Heavy-chain mutations in an antibody against a nucleotidyltransferase domain protein

The surface covered by this antibody is mostly helical, with aromatic and aliphatic side chains set among acidic and basic ones, and it extends onto a short piece of strand. It belongs to a polymerase beta nucleotidyltransferase domain-containing protein from Oscillospiraceae.

The target sequence, possibly a single domain of that protein: MDKNEVLSLAKKYAADVRESLNVQSVILYGSQAKGNPTENSDIDIAVIVDDVSGDYLDSVALLWKLSRKVNADIEPILLTAADSDSGFLHTVRETGIAV

The starting Fv, with heavy and light variable domains: VH: EVQLVESGGGLVQPGGSLRLSCAASGFTLSFLAMNWVRQAPGKGLEWVGEIKDVLDGGTTHYAESVKGRFTISRDDSKNSLYLQMNSLKTEDTAVYYCARLVDSSRYRRHFEYLDDPWGQGTTVTVSS VL: DIVMTQTPLSLSVTPGQPASISCKSSQSLLDKDGYNELNWVLQKPGQSPQRLIYEASNRLSGVPDRFSGSGSGTDFTLKISRVEAEDVGVYYCMQSLTRLTFGQGTKLEIK

The predicted pose of the binder on its target:
């Protein structure tokens, strides 16, 4: 799958997520964003929210439900303000592609 | 305030039937795999069966000791899990727990946020 | 089904001393991503079970750091560095690679 196809899928996923959650941003990251994927690479997508209302796992399960409707290679992760001091969130924002 | 509350236990004769209920609050039960686990008096924990979340088709799997006699189901409108137990035997006497034991492969990156709820259990006694 | 074998089945420990529980599986618990699908569960007297450790070595939230898990493949260990009175109960290893199966349990008591 080429980078343009991956980006199109990520944008479709982001649109579906925004219809279901109040998100701060959605970011394609990892090898797909860096341009060095292998044939077994996932489509890594970070969904960044200010806070999670209700049960945290309900929100994560919703992200996986939406990924199955778009493409099975999409691997979502939910990030919150509690993750704001982590090096991972910083890396995702600096190296990823906002969609 | 995630909670699981079992009900429906009681005394039943061998060959009888009983239906256990597990009411979930604070989360959407169909989004996660759910399990029944039992504990015979003075014995260890024994897995009874599971129902997968809707993303995995809501399929059920059972321990060999109960296969063909027990049926797990889910009612999304009531956010409830059920265990239908038929052809009961004395060895089915146990405390029955429902539990949210989340599959790690999908939720591994979020396991630190797990509230791993078990109900308080409901007692099933099968005797003459 | 994957058979889980615990040793010892009973353990009596002086408060403040370490405890160690072994768990062996009949086949490797490594999943395709290289994670060990081995969990430790505690049932305190009169209470429902609770998971302490997932993926062999990771503590769930609220589990004291005196609990540590280790091992890989088929051989796993739960250690309690300094046993406290609140640690009494039955400890089970549980594999989650396939259909869940439990070890026989290890009853921890205070001397």
């Amino acid at each position: 799958m080429d980078k343009n196809e991956v980006l199109s899928l990520a944008k479709k996923y982001a649109a579906d997520v925004r219809e279901s959650l109040n998100v701060q941003s959605v970011i394609l990251y990892g090898s797909q964003a860096k341009g060095n994927p292998t044939e077994n690479s996932d489509i890594d997508i970070a969904v960044i929210v200010d806070d999670v209302s209700g049960d945290y796992l309900d929100s994560v399960a919703l992200l996986w439900k939406l990924s199955r409707k778009v493409n099975a290679d999409i691997e979502p992760i939910l990030l919150t303000a509690a993750d704001s001091d982590s090096g991972f969130l910083h890396t995702v924002r600096e190296t990823g592609i906002a969609v | 305030e995630v909670q699981l509350v079992e009900s429906g236990g009681g005394l039943v004769q061998p060959g009888g039937s009983l239906r256990l209920s597990c009411a979930a609050s604070g989360f959407t039960l169909s989004f996660l795999a759910m399990n029944w686990v039992r504990q015979a008096p003075g014995k260890g924990l024994e897995w009874v069966g599971e129902i997968k979340d809707v993303l995995d088709g809501g399929t059920t799997h059972y321990a060999e000791s109960v296969k063909g006699r027990f049926t797990i189901s889910r009612d999304d409108s009531k956010n409830s899990l059920y265990l239908q137990m038929n052809s009961l035997k004395t060895e089915d006497t146990a405390v029955y727990y429902c539990a949210r034991l989340v599959d790690s492969s999908r939720y591994r990156r979020h396991f630190e946020y797990l509230d791993d709820p078990w109900g308080q259990g409901t007692t099933v006694t099968v005797s003459s | 089904d994957i058979v889980m074998t615990q040793t010892p089945l009973s353990l009596s420990v002086t408060p403040g001393q370490p405890a160690s529980i072994s768990c062996k599986s009949s086949q490797s618990l490594l999943d395709k991503d290289g994670y060990n699908e081995l969990n430790w569960v505690l049932q305190k007297p009169g209470q429902s079970p609770q998971r302490l450790i997932y993926e062999a070595s990771n503590r769930l939230s609220g589990v004291p750091d005196r609990f540590s898990g280790s091992g890989s493949g088929t051989d796993f260990t739960l250690k309690i560095s300094r046993v406290e009175a609140e640690d009494v109960g039955v400890y089970y290893c549980m594999q989650s690679l396939t259909r869940l199966t439990f070890g026989q349990g290890t009853k921890l008591e205070i001397k």

Residues are numbered sequentially along each chain, not by an antibody convention. None of these binders has been made or tested; their structures and binding effects are predictions. Each mutant is built on the running best, initially the starting design, and compared with it.

Mutant 1. Heavy Arg106Tyr replaces a CDR-H3 arginine that rests against target Trp64, near the like charge of target Arg68. The mutant ranks lower. It has no reliable pose, so contacts cannot explain why removing an apparent repulsion fails to help.

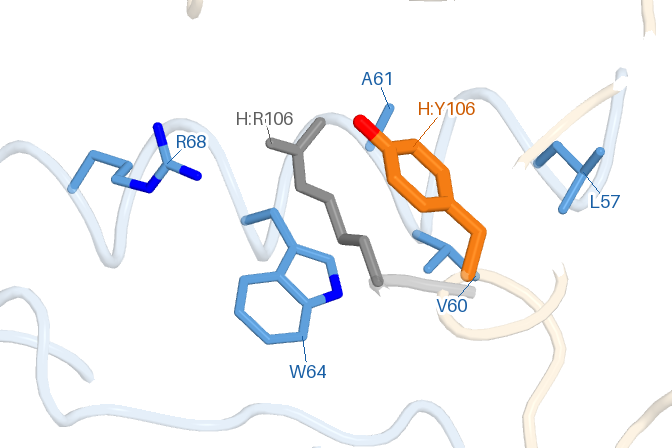
Heavy Arg106Tyr overlaid on the earlier pose near target Trp64 and Arg68, with the old side chain gray, the new one orange and target residues blue. Only one of the repeated predictions is pictured each time, with dashes for its possible hydrogen bonds; some don't hold up in repeat predictions, and the text doesn't count them.

Mutant 2. Heavy Arg100Tyr changes the CDR-H3 residue that forms a salt bridge with target Asp55. The calculation disfavors it. The new pose is uncertain, but a neutral tyrosine cannot complete that charge pair, which plausibly accounts for the cost.

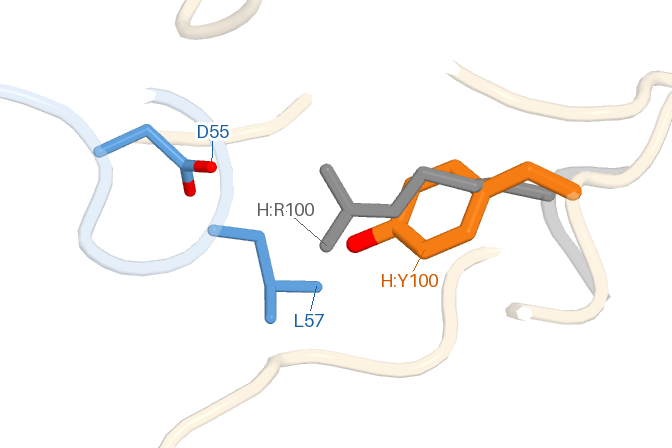
Heavy Arg100Tyr overlaid on the earlier pose, with target Asp55 and Leu57.

Mutant 3. In CDR-H1, heavy Leu32Phe enlarges a side chain that touches target Leu57. This is predicted to boost binding greatly, and the mutant becomes the running best. The phenylalanine reaches both Leu57 and Asp58 of the target, while heavy Leu55 gains contact with target Arg68. The broad ring probably fills space against the helix that leucine leaves open.

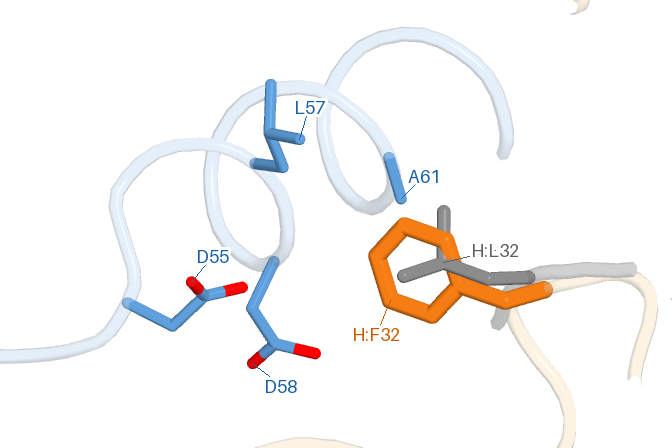
Heavy Leu32Phe beside target Leu57 and Asp58.

Mutant 4. Heavy Tyr107Phe removes the hydroxyl from a CDR-H3 ring lying on target Val60 and Ala61. The modelled interaction gets stronger, and the mutation is carried forward. The ring keeps both contacts and adds target Leu57, suggesting that this nonpolar patch suits a ring with no polar group to accommodate.

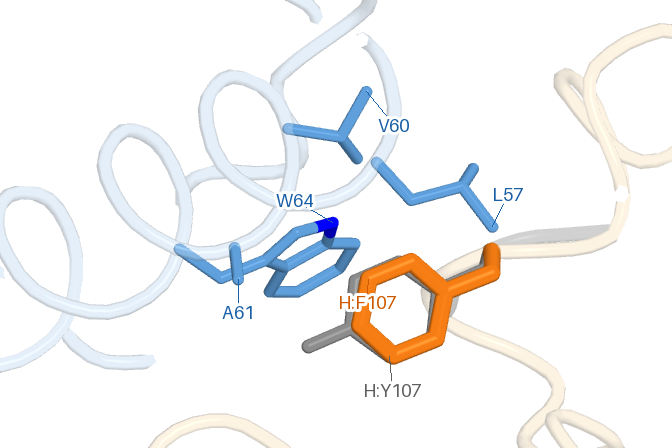
Heavy Tyr107Phe with target Leu57, Val60, Ala61 and Trp64.

Mutant 5. Heavy Arg106Val shortens the arginine near target Arg68, which now meets target Trp64 through both packing and a backbone hydrogen bond. The mutant ranks far worse. Valine keeps both interactions, and new salt bridges appear elsewhere, but heavy Leu55 loses target Trp64 and heavy Val102 loses target Leu57. Arginine may support the surrounding packing, though these mixed changes do not fully explain the drop.

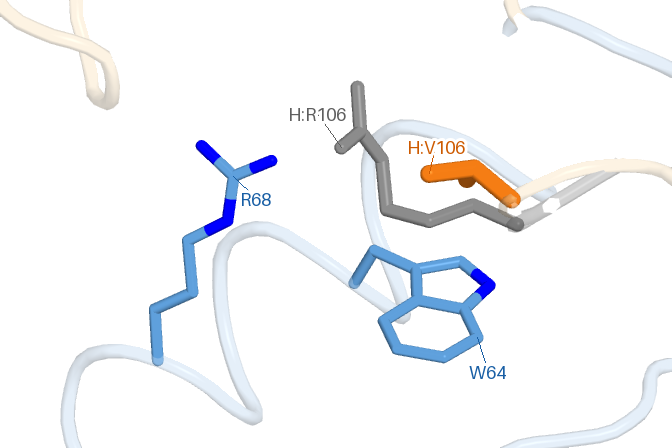
Heavy Arg106Val next to target Trp64 and Arg68.

Mutant 6. Heavy Tyr113Leu exchanges a CDR-H3 ring that sits against target Tyr56 for a branched aliphatic group. It is predicted to diminish binding sharply. Leucine still touches that tyrosine, while heavy Phe27 loses contact with target Asp58. A flat aromatic partner may fit here in a way that hydrophobicity alone cannot match.

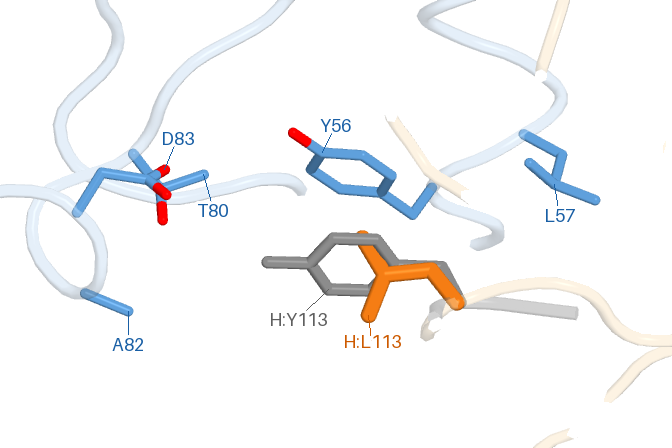
Heavy Tyr113Leu with target Tyr56, Leu57 and Asp83.

Mutant 7. Heavy Phe27Arg, Phe31Tyr and Phe32Tyr alter three CDR-H1 rings that all touch target Asp58. Heavy Phe31 also covers target Ala61, Leu62 and Lys65, and heavy Phe32 meets target Leu57. The combination is strongly disfavored by the calculation. No dependable pose emerges; added polarity may disrupt this cluster, but no single mutation can be blamed.

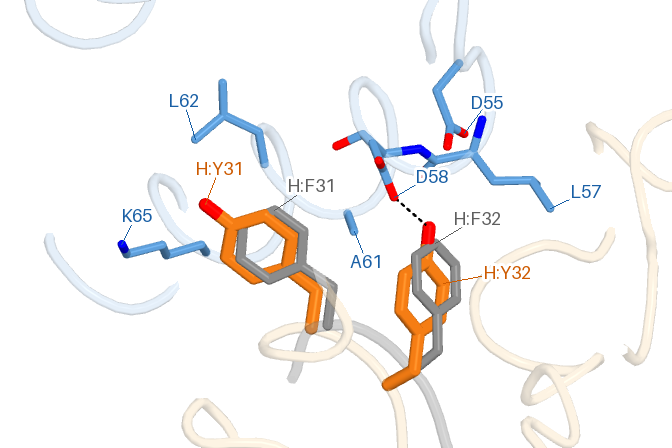
Heavy Phe31Tyr and Phe32Tyr with target Leu57, Asp58, Ala61, Leu62 and Lys65.

Mutant 8. Heavy Arg106Lys, Arg109Pro and His110Tyr come together in CDR-H3. On the target, the first arginine holds Trp64, the second contacts Tyr29 and Ile77, and the histidine nestles among Tyr56, Val60, Ile77 and Leu78. The mutant ranks much lower. Lysine only grazes target Trp64, proline has no lasting contact, and tyrosine loses target Ile77 while keeping a hydrogen bond to the target Leu78 backbone. Any of these losses could contribute.

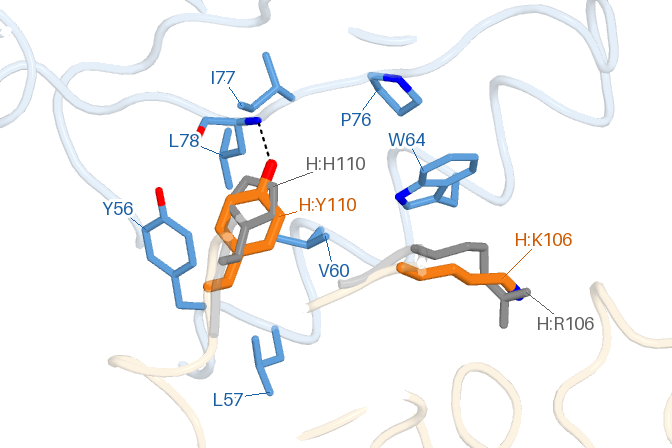
Heavy His110Tyr and Arg106Lys with target Tyr56, Trp64, Ile77 and Leu78.

Mutant 9. Heavy Gly26Tyr in CDR-H1 accompanies heavy Val54Glu and Gly57Lys in CDR-H2. The first of the old residues brushes target Asp55, and the others have no consistent contact. The mutant ranks higher, and all three mutations join the running best. Heavy Glu54 lies against target Lys65 in a salt bridge, heavy Tyr26 and Lys57 add no contacts, and heavy Tyr113 gains target Leu57. The charge pair is a plausible contributor, although this mutant does not isolate it.

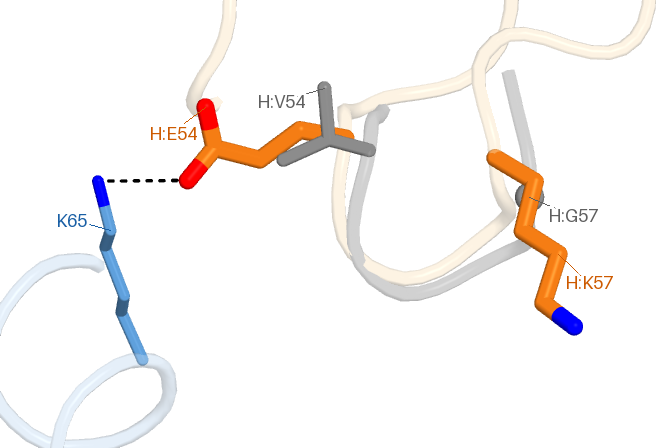
Heavy Val54Glu and Gly57Lys with target Lys65.

Mutant 10. Heavy Arg109Pro, now alone, replaces a residue that hydrogen-bonds to target Tyr29 and leans on target Ile77. The modelled interaction gets much weaker. Proline loses the bond and scarcely reaches the isoleucine, and neighboring heavy His110 loses target Val60 and Ile77. Proline's constrained backbone may therefore distort the loop as well.

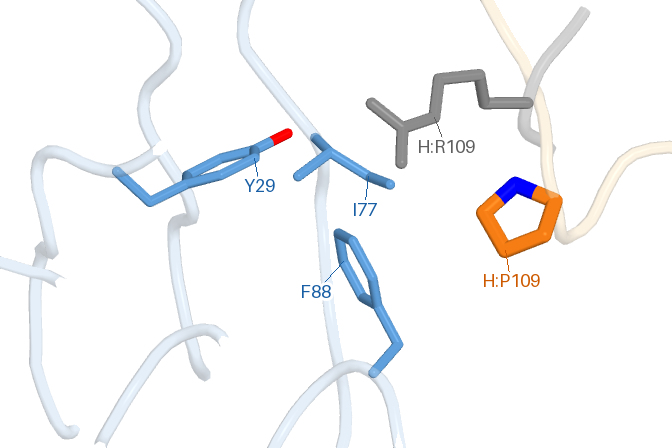
Heavy Arg109Pro with target Tyr29, Ile77 and Phe88.

Mutant 11. Heavy Asp115Lys reverses the charge of a CDR-H3 residue with no stable hold on the target. The ranking is essentially unchanged, and the running best keeps its aspartate. Lysine only skims target Asp55, probably too loosely for the opposite charges to matter, and heavy Tyr113 loses target Leu57.

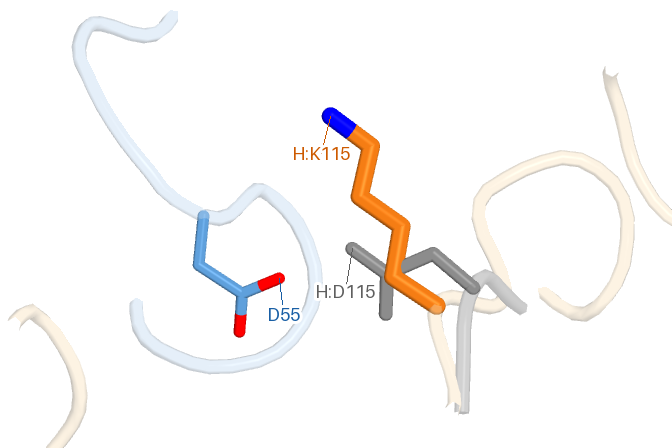
Heavy Asp115Lys near target Asp55.

Mutant 12. Heavy His110Tyr, by itself, enlarges a ring that touches target Tyr56, Val60 and Ile77 and hydrogen-bonds to the target Leu78 backbone. It ranks worse. Tyrosine keeps the bond but trades packing against target Ile77 for Leu78, and heavy Arg106 and Arg109 lose their hydrogen bonds to the target. The bulkier ring seems to fit at its neighbors' expense.

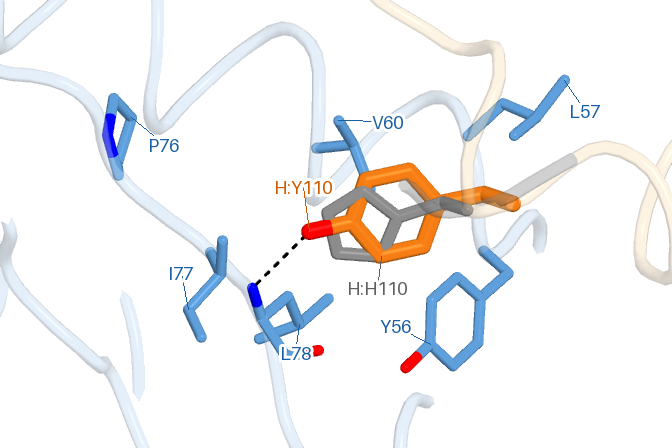
Heavy His110Tyr among target Tyr56, Val60, Ile77 and Leu78.

Mutant 13. Heavy Phe31Asn, Leu55Gln and Val102Met span all three heavy CDRs. On the target, the phenylalanine covers Asp58, Ala61, Leu62 and Lys65, the leucine meets Trp64, Lys65 and Arg68, and the valine touches Leu57. Together the mutations are predicted to diminish binding greatly. Asparagine hydrogen-bonds to target Asp58 but gives up Leu62 and Lys65, glutamine loses target Trp64, and methionine keeps target Leu57. Lost nonpolar coverage is a likely cause, though the effects cannot be separated.

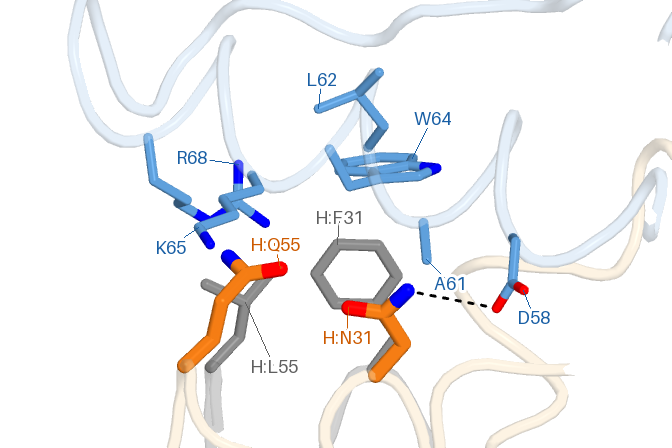
Heavy Phe31Asn and Leu55Gln with target Asp58, Ala61, Trp64 and Lys65.

Mutant 14. Heavy Glu54Phe puts a ring in place of the glutamate paired with target Lys65. The change is disfavored by the calculation. Phenylalanine touches the lysine without a salt bridge, and heavy Leu55 loses target Trp64 and Lys65. This suggests that complementary charge serves better here than bulk.

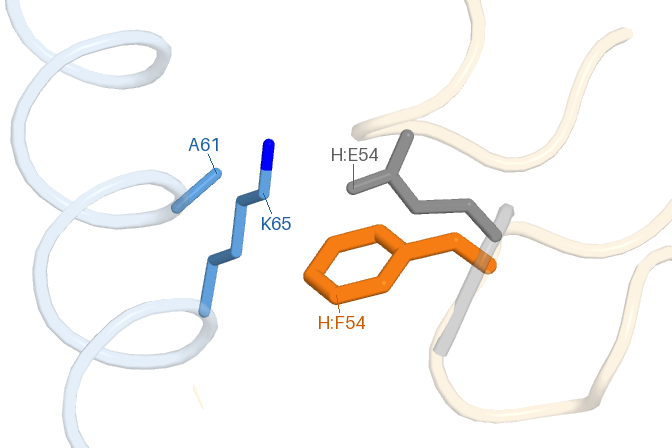
Heavy Glu54Phe beside target Ala61 and Lys65.

Mutant 15. Heavy Tyr113Asn substitutes a small amide for the ring against target Tyr56 and Leu57. This mutant ranks far lower. Asparagine retains only the tyrosine contact, and heavy Phe31 loses target Leu62. As with leucine at this position, the missing aromatic face is the likely problem.

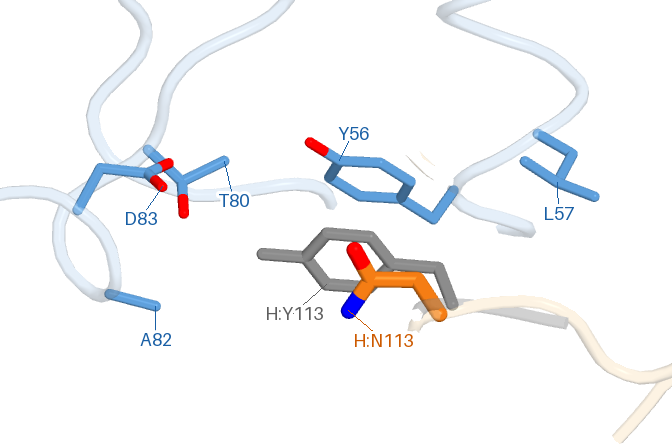
Heavy Tyr113Asn with target Tyr56, Leu57 and Asp83.

Mutant 16. Heavy His110Ile replaces the histidine that bonds to the target Leu78 backbone amid target Tyr56, Val60 and Ile77. The calculation strongly disfavors it. Its contacts cannot be assigned with confidence, but isoleucine has neither a ring nor a hydrogen-bonding side chain, which may be why it costs more than tyrosine.

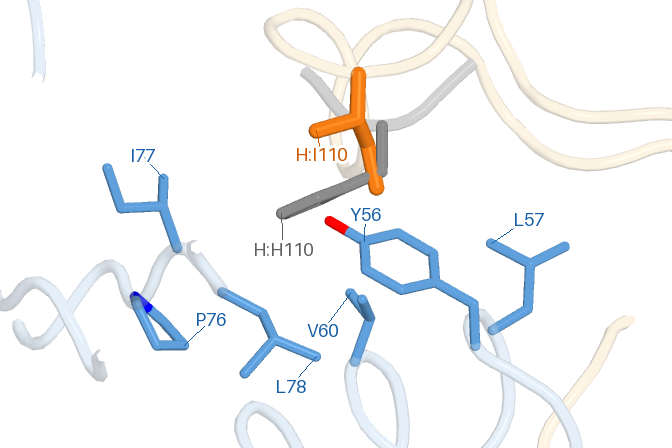
Heavy His110Ile with target Tyr56, Val60, Ile77 and Leu78.

Mutant 17. Heavy Phe27Asn, Thr28Trp and Phe107Trp change, respectively, a ring on target Asp55, a residue hydrogen-bonded to target Asp58, and a ring on target Leu57, Val60 and Ala61. The result ranks much worse. Crowding by the tryptophans or lost CDR-H1 contacts could be responsible, but without a trustworthy pose the cause remains open.

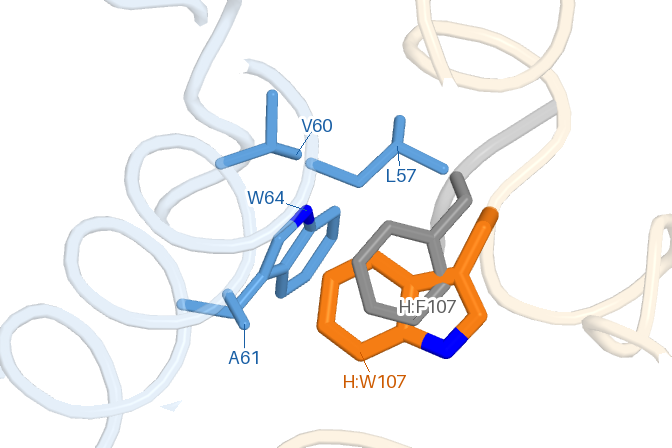
Heavy Phe107Trp overlaid on the earlier pose, with target Leu57, Val60 and Ala61.

The best design overall is mutant 9, which ranks far better than the start and has a confidently predicted interface. It carries heavy Gly26Tyr, Leu32Phe, Val54Glu, Gly57Lys and Tyr107Phe, with the light chain unchanged.

Its sequence: VH: EVQLVESGGGLVQPGGSLRLSCAASYFTLSFFAMNWVRQAPGKGLEWVGEIKDELDKGTTHYAESVKGRFTISRDDSKNSLYLQMNSLKTEDTAVYYCARLVDSSRFRRHFEYLDDPWGQGTTVTVSS VL: DIVMTQTPLSLSVTPGQPASISCKSSQSLLDKDGYNELNWVLQKPGQSPQRLIYEASNRLSGVPDRFSGSGSGTDFTLKISRVEAEDVGVYYCMQSLTRLTFGQGTKLEIK

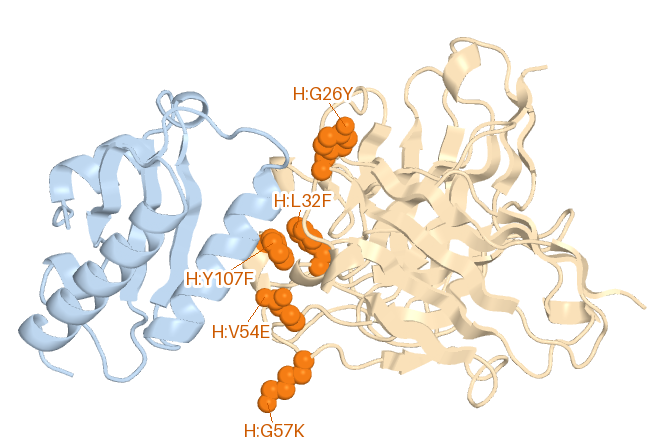
The final complex, with the target pale blue, the binder pale orange and side chains that differ from the start as orange spheres.

The predictions favor a binder that covers the target's helical face with nonpolar heavy-chain residues. Phenylalanine is preferred to leucine at heavy 32 and to tyrosine at heavy 107, both against target Leu57. Heavy 113 appears to need an aromatic ring beside target Tyr56. Heavy Phe27, Phe31 and Leu55 extend the packing, and heavy Thr28 bonds to target Asp58, though these positions are varied only in combinations.

Around that core, the calculations favor specific polar partners: heavy Arg100 for target Asp55, heavy Glu54 for target Lys65, heavy Arg109 for target Tyr29, and the compact heavy His110 for the target Leu78 backbone. They also prefer arginine at heavy 106 against target Trp64, despite the positive charge nearby. They argue against proline at heavy 109, a larger ring or an aliphatic group at heavy 110, nonaromatic replacements at heavy 113, and trading either salt bridge for aromatic bulk.